The target is a universal stress protein from Halalkalicoccus jeotgali, or possibly one domain of it. The site spans a strand near its N terminus, the helices on either side and nearby loops. The binder is a nanobody, numbered sequentially along its chain rather than by an antibody scheme. Nothing here is measured: both structures and outcomes are computed predictions.

Target sequence: MIVAAAIDGGRSSGHLVSEAAELADALGRELHVIHVMEQADMKQGTGDVEGPDARSIKQQAKDIAADTSSATSADFTPIGLIGQPVREVIEYTKVTI

Starting nanobody: QVKLEESGGGSVQAGGSLRLSCAASGHTYSNYAMGWFRQVPGKEREGVARIDTSGGPTWYADSVRDRFTISQDNAKNTVYLQMNSLKLEDTAIYYCTLELGYGSASYSFVLVWGQGTQVTVSS

Predicted structure:
């Protein structure tokens, strides 16, 4: 089981990651930091959500998760997803356990 | 330090009742939600019930509506799942969940799962 921290990449995301790291440590669980690229951000006709463009977009989201969390001293796994944030995070935690 | 402790699982005959408890201690967050998911071995977890401890609405899966009731004890940060009229298909591992940051202006939140408690319904 993991602690999942979903972040939007904004200025307060660092505080959320720090709180999530303390939770993960207290529970003896891995910390996964997740950024979800919303479909609205893809309205520019950039291609298929499931194709090669989707892989690049997931990597961009993963990079946002990693960058936002770079100040934490705790170990974490950065994850990039595409879709609606709450739905994608719930689905991710269902299968990663 | 934060703890998410589940209790109340066990075995019961069909038509019986059980009450699950989940204590979320050691945190001071003012905006959070708690809930229950269940998992039948070999299948995906499914949502069962959710309560917004800040006064938002409760939610129930259609399969448990009118049989299960979620409630809370704000003084102890504990939620309860009263399970009545239990059926064979209610047999599962029940997981407590804690969602921090619910109701913020952004989608940023933390999701924590409990270790699970077994509920077994037999004929």
């Amino acid at each position: 089981m993991i602690v999942a921290a979903a972040i939007d990449g904004g200025r307060s995301s660092g505080h959320l990651v720090s709180e999530a790291a303390e939770l993960a440590d207290a529970l003896g669980r891995e910390l996964h930091v997740i950024h979800v690229m919303e479909q609205a951000d893809m309205k520019q006709g950039t291609g298929d959500v499931e194709g090669p463009d989707a892989r690049s977009i997931k990597q961009q989201a993963k990079d946002i998760a990693a960058d936002t969390s770079s100040a934490t001293s705790a170990d974490f796994t950065p994850i990039g997803l595409i879709g609606q944030p709450v739905r994608e995070v719930i689905e991710y935690t269902k299968v990663t356990i | 330090q934060v703890k998410l402790e589940e209790s109340g699982g066990g075995s019961v005959q069909a038509g019986g009742s059980l009450r699950l408890s989940c204590a979320a201690s050691g945190h001071t967050y003012s905006n959070y939600a708690m809930g229950w998911f269940r998992q039948v071995p070999g299948k995906e977890r499914e949502g069962v019930a959710r309560i917004d401890t800040s006064g938002g609405p409760t939610w129930y899966a259609d399969s448990v509506r009118d049989r299960f009731t979620i409630s809370q004890d704000n003084a102890k940060n504990t939620v309860y799942l009263q399970m009545n009229s239990l059926k064979l298909e209610d047999t599962a591992i029940y997981y407590c969940t804690l969602e921090l940051g619910y109701g913020s202006a952004s989608y940023s939140f933390v999701l924590v799962w409990g270790q699970g408690t077994q509920v077994t319904v037999s004929s």

In the starting design, the binder's CDR3 runs along the target strand, with F109 and L111 making backbone hydrogen bonds to target A6 and A4. Binder V110 and V112 face the helix bearing target L16, A20 and L23, while F109, L111 and framework W113 reach the helix bearing V86, V89 and T93. Binder S106, Y107 and S108 gather around target D8. Each variant is built on and compared with the baseline, the best design up to that point.

The first variant combines L100I and V112L in CDR3, and its predicted effect is unfavorable for binding. In the baseline, L100 only grazes target L23, while V112 sits against V3 and L23. The variant cannot be placed on the target with confidence. A longer side chain at 112 may fit poorly there, but the two mutations are not separated, and neither is kept.

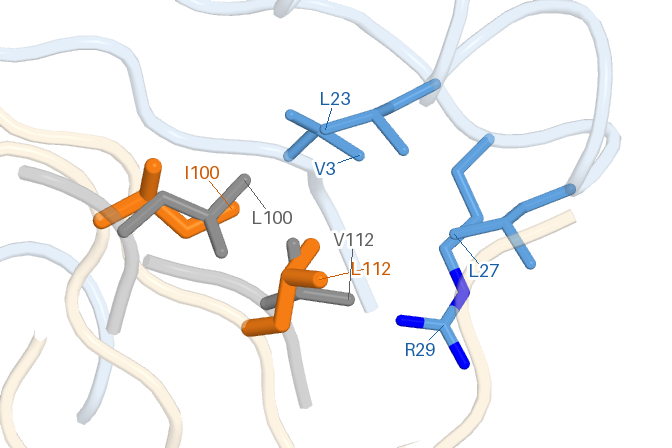
Binder mutations L100I and V112L near target V3, L23, L27 and R29, with old side chains in gray, new ones in orange and target residues in blue. In every panel, a dashed line is a polar contact in that particular model; the text counts only contacts that most of the models share.

Against the target, L111F makes for a much better binder in the prediction. The CDR3 leucine rests on target T93. Phenylalanine keeps that contact and the backbone hydrogen bond to A4, and also reaches I90, so the ring probably covers more of this helix's nonpolar surface. Elsewhere, binder W113 gains contact with target K94, and binder R45 loses contact with M1. L111F enters the baseline.

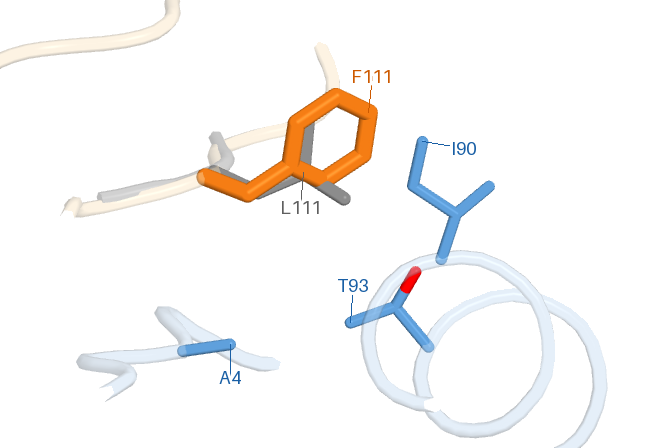
Binder mutation L111F beside target A4, I90 and T93.

According to the structural model, T53V leaves binding to the target essentially unaffected. This CDR2 position has no consistent target contact as threonine or valine, which likely explains why trading a hydroxyl for a methyl matters little. Binder Y107 settles against target D8 without apparent benefit, and the baseline stands.

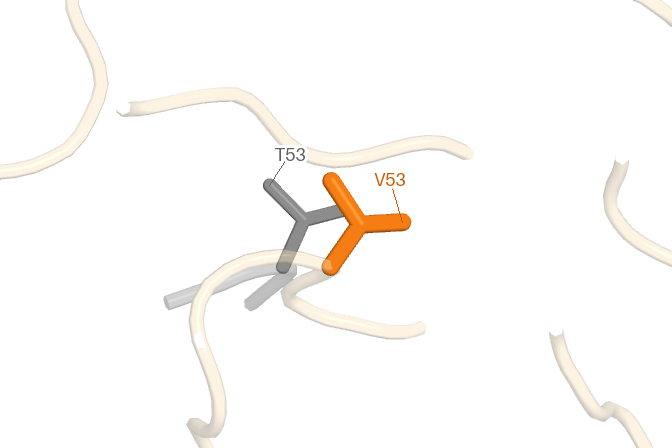
Binder mutation T53V, with no target residue near enough to be drawn.

With Y107D and F109L, the predicted affinity of the binder for the target falls sharply. In the current baseline, Y107 only brushes target A6, D8 and E38, whereas F109 lies against A6, V86 and V89. No reliable bound arrangement emerges for the variant. Aspartate brings a negative charge near two acidic target residues, and leucine removes a ring from a hydrophobic patch. Either could be responsible, and both are dropped.

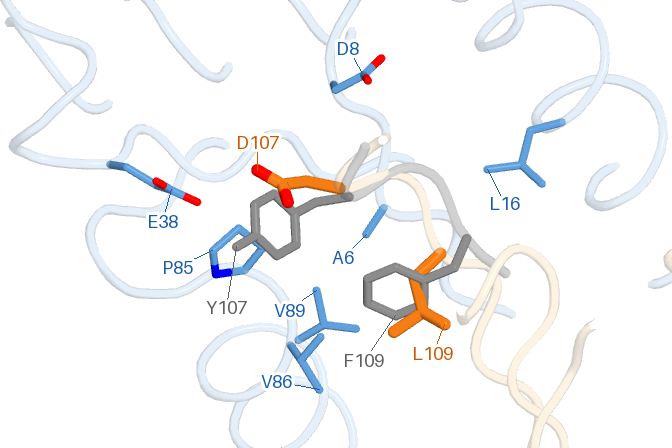
Binder mutations Y107D and F109L among target A6, D8, E38, P85, V86 and V89.

As a result of V110F, computed affinity decreases steeply. The CDR3 valine nestles against target L16 and A20, and with phenylalanine the model finds no convincing complex. The space between the target's strand and helix is probably too tight for a rigid ring. Valine stays in the baseline.

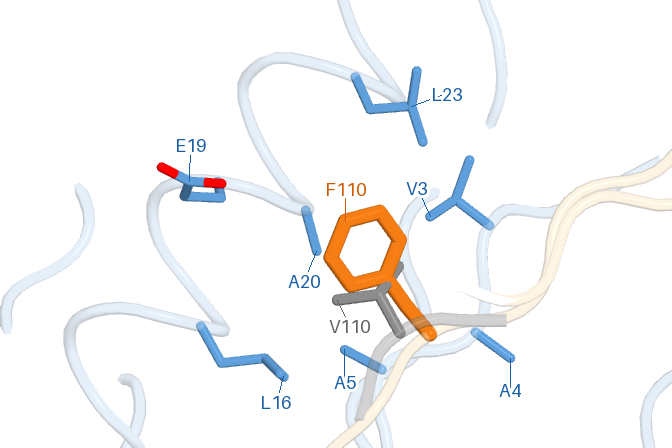
Binder mutation V110F near target A5, L16, E19, A20 and L23.

The L98V variant's predicted affinity seems about the same as the baseline's. L98, in CDR3, makes only glancing contact with target L23, and the shorter valine has no lasting contact, so there is apparently little to lose. Binder T28 gains a hydrogen bond to target E19, and Y107 meets D8, without changing the outcome. The mutation is not kept.

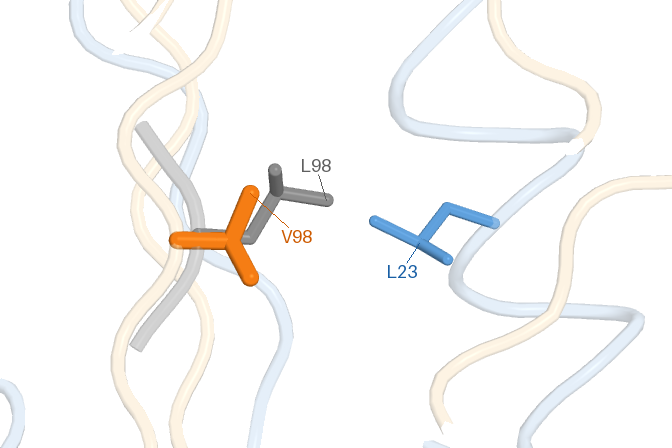
Binder mutation L98V near target L23.

For V110I, the modelled effect is favorable for binding. Isoleucine retains valine's contacts with target L16 and A20 and extends to E19. It has the same beta branching, which suits a strand, and one more carbon, which plausibly fills spare room without the bulk of phenylalanine. V110I joins L111F in the baseline.

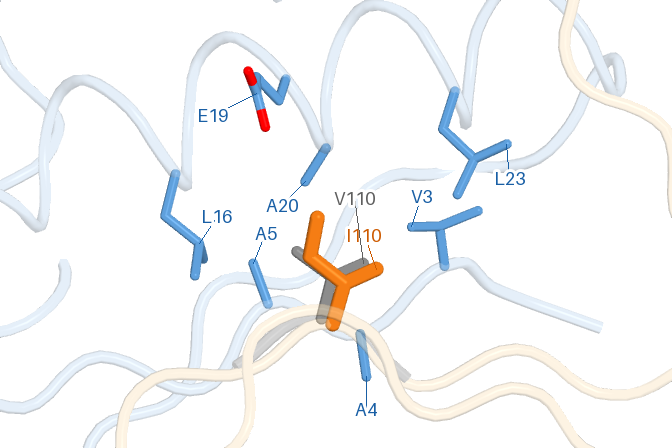
Binder mutation V110I near target A5, L16, E19, A20 and L23.

Together, F109H and F111M make for a far worse predicted binder. The two phenylalanines hydrogen-bond to the target strand through their backbones and between them cover target V86, V89, I90 and T93. The variant has no dependable placement. Histidine is smaller and more polar, and methionine gives up the flat ring, so both could loosen the packing, though their shares are unknown. The baseline is unchanged.

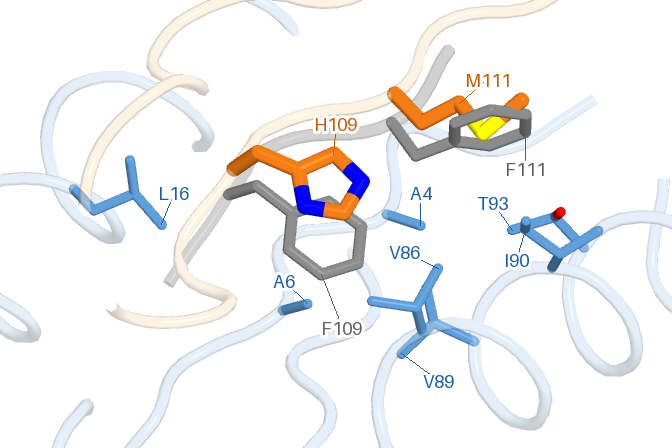
Binder mutations F109H and F111M against target A4, A6, V86, V89, I90 and T93.

The structural model indicates that E99Q with S108N increases binding to the target. Both lie in CDR3. E99 has no regular target contact, and Q99 just reaches V86. S108 hydrogen-bonds to target D8, including its backbone, and asparagine keeps those bonds while adding others to S12 and S13. The gain could come from these bonds or from removing a negative charge facing an acidic target; this variant alone cannot say which. Both mutations are carried forward.

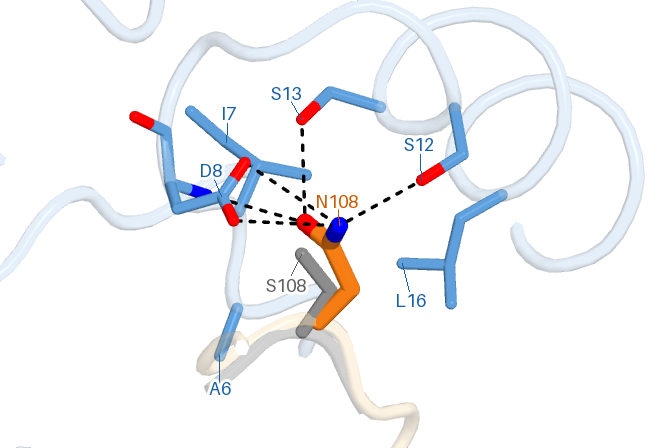
Binder mutation S108N near target D8, S12 and S13.

With the reversion N108S, predicted affinity stays about where it was. Serine holds on to target D8 but gives up the hydrogen bonds to S12 and S13, which therefore seem to add little. Since Q99 is still present, this points indirectly to E99Q as the more useful half of the previous pair, although its faint contact does not explain why. The baseline retains N108.

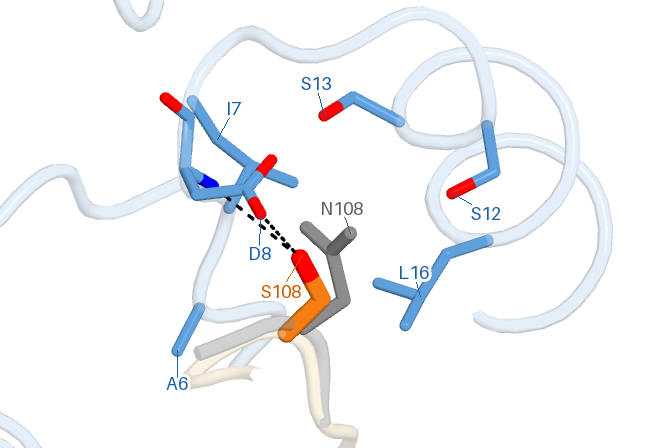
Binder mutation N108S near target D8, S12 and S13.

I110E causes a large decrease in computed affinity. Isoleucine lies against target L16, E19 and A20, while the glutamate variant yields no trustworthy complex. A carboxylate here would likely lose contact with water in a mostly nonpolar groove, and it would sit near the like charge of E19. Isoleucine remains.

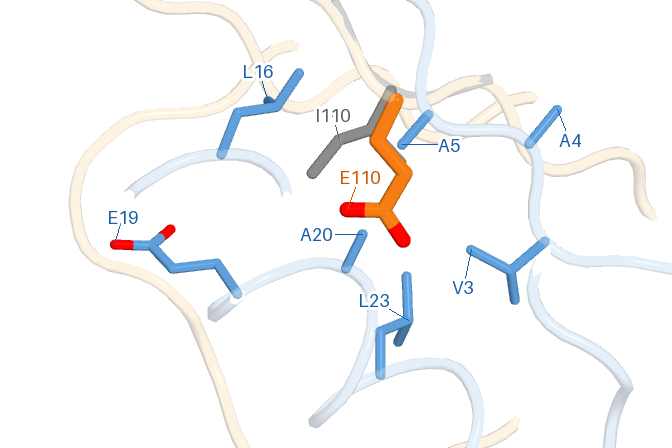
Binder mutation I110E near target L16, E19, A20 and L23.

Compared with the baseline, the N108Q variant appears to have much the same predicted affinity. Like asparagine, glutamine hydrogen-bonds to target S12, S13 and the D8 backbone. It loses the other bond to D8 but lies against I7, D8 and S13. The position seems able to accommodate a longer side chain without profiting from it, and the mutation is not adopted.

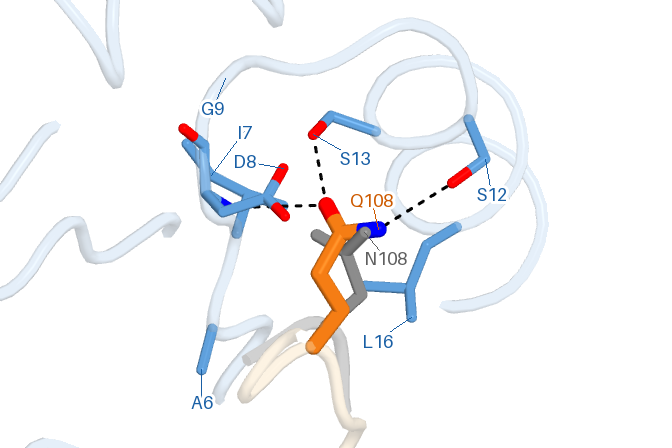
Binder mutation N108Q near target I7, D8, S12 and S13.

For F109M, the predicted effect is strongly unfavorable for binding. The backbone hydrogen bond to target A6 survives, but of phenylalanine's packing against A6, V86 and V89, methionine keeps only V86. Being hydrophobic is apparently not enough here, and the breadth of the ring seems to matter. F109 stays.

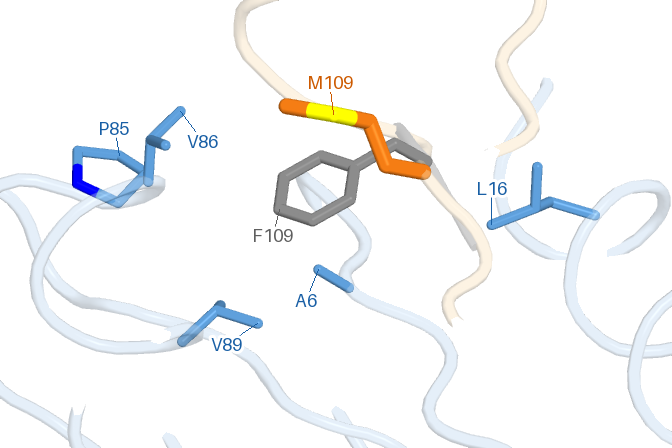
Binder mutation F109M near target A6, V86 and V89.

N108M makes for an essentially unchanged binder in the model. Asparagine's hydrogen bonds to target D8, S12 and S13 give way to packing against those residues plus I7 and L16. Either packing compensates for the lost bonds or this side chain contributes little in any form. The baseline keeps asparagine.

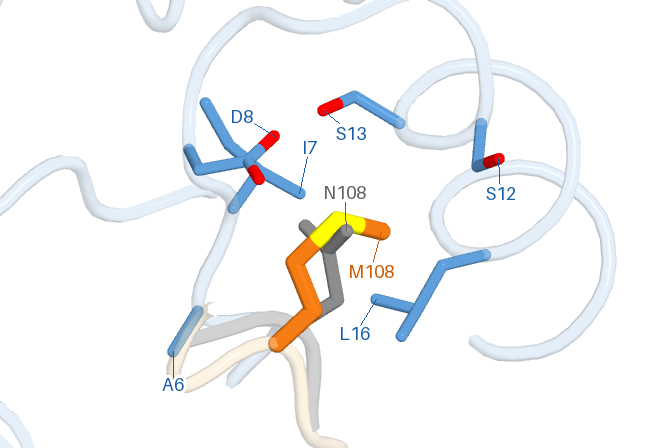
Binder mutation N108M near target I7, D8, S12, S13 and L16.

According to the prediction, Q99F with I110F greatly decreases binding to the target. In the baseline, Q99 skims target V86 and I110 fits against L16, E19 and A20; the variant cannot be positioned reliably. Phenylalanine at 110 already fares badly on its own, so crowding there could account for the result, leaving the effect of Q99F unknown. Neither is kept.

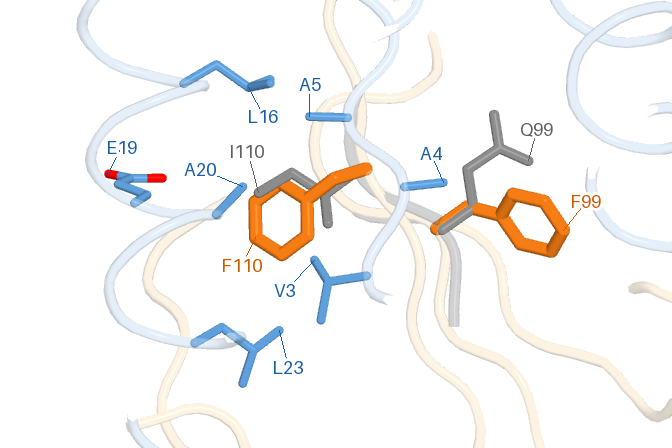
Binder mutations Q99F and I110F, with target L16, E19, A20 and L23 among the residues drawn.

With F109V, modelled affinity falls a long way. Valine preserves the backbone hydrogen bond to target A6 but loses the packing on A6, V86 and V89. Binder F111 also leaves target I90 and T93, and W113 loses its hydrogen bond to T93. New contacts, from binder R45 and W113 to target I97 and from the N108 backbone to A6, do not compensate. The ring at 109 thus seems to help seat its neighbors as well, and it is retained.

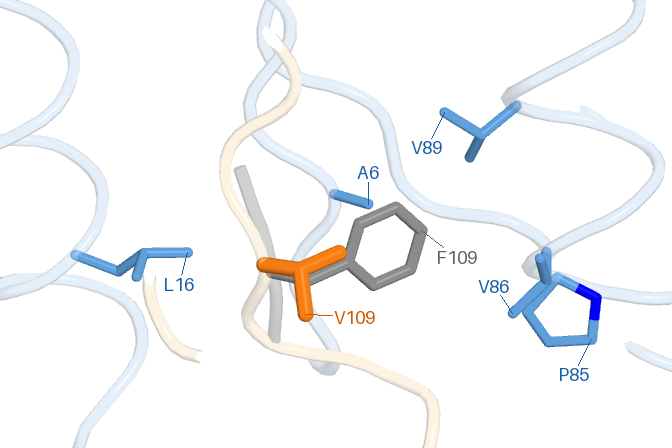
Binder mutation F109V near target A6, V86 and V89.

The best design overall carries E99Q, S108N, V110I and L111F. It is predicted to bind far better than the starting nanobody, and its interface is modelled with confidence.

Final nanobody: QVKLEESGGGSVQAGGSLRLSCAASGHTYSNYAMGWFRQVPGKEREGVARIDTSGGPTWYADSVRDRFTISQDNAKNTVYLQMNSLKLEDTAIYYCTLQLGYGSASYNFIFVWGQGTQVTVSS

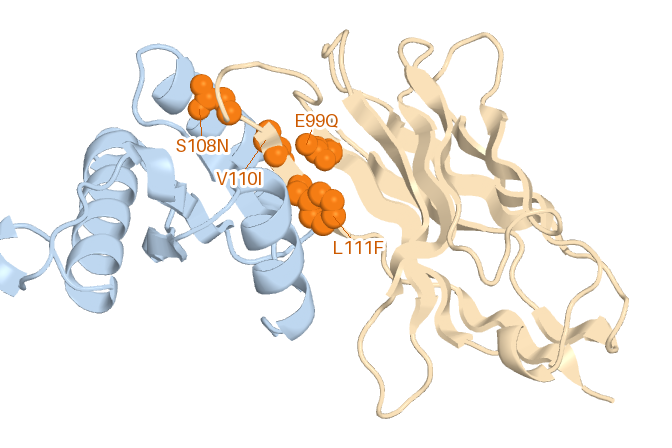
The final complex, with the target in pale blue, the binder in pale orange and the side chains that differ from the start as orange spheres.

For this target, the predictions favor a CDR3 that pairs with the strand at A4 and A6 and fills the nonpolar surfaces on both sides. Binder positions 109 to 111 carry the clearest preferences: phenylalanine at 109 against target A6, V86 and V89, isoleucine at 110 against L16, E19 and A20, and phenylalanine at 111 against I90 and T93. Binder V112, on target V3 and L23, and W113, on M1, T93 and K94, continue the interface, though neither is varied alone. Position 108 accepts serine, asparagine, glutamine or methionine, the changes at 53 and 98 make little difference, and neutral glutamine is tentatively preferred to glutamate at 99. The changes to avoid are giving up the ring at 109 and placing a bulky ring or a negative charge at 110.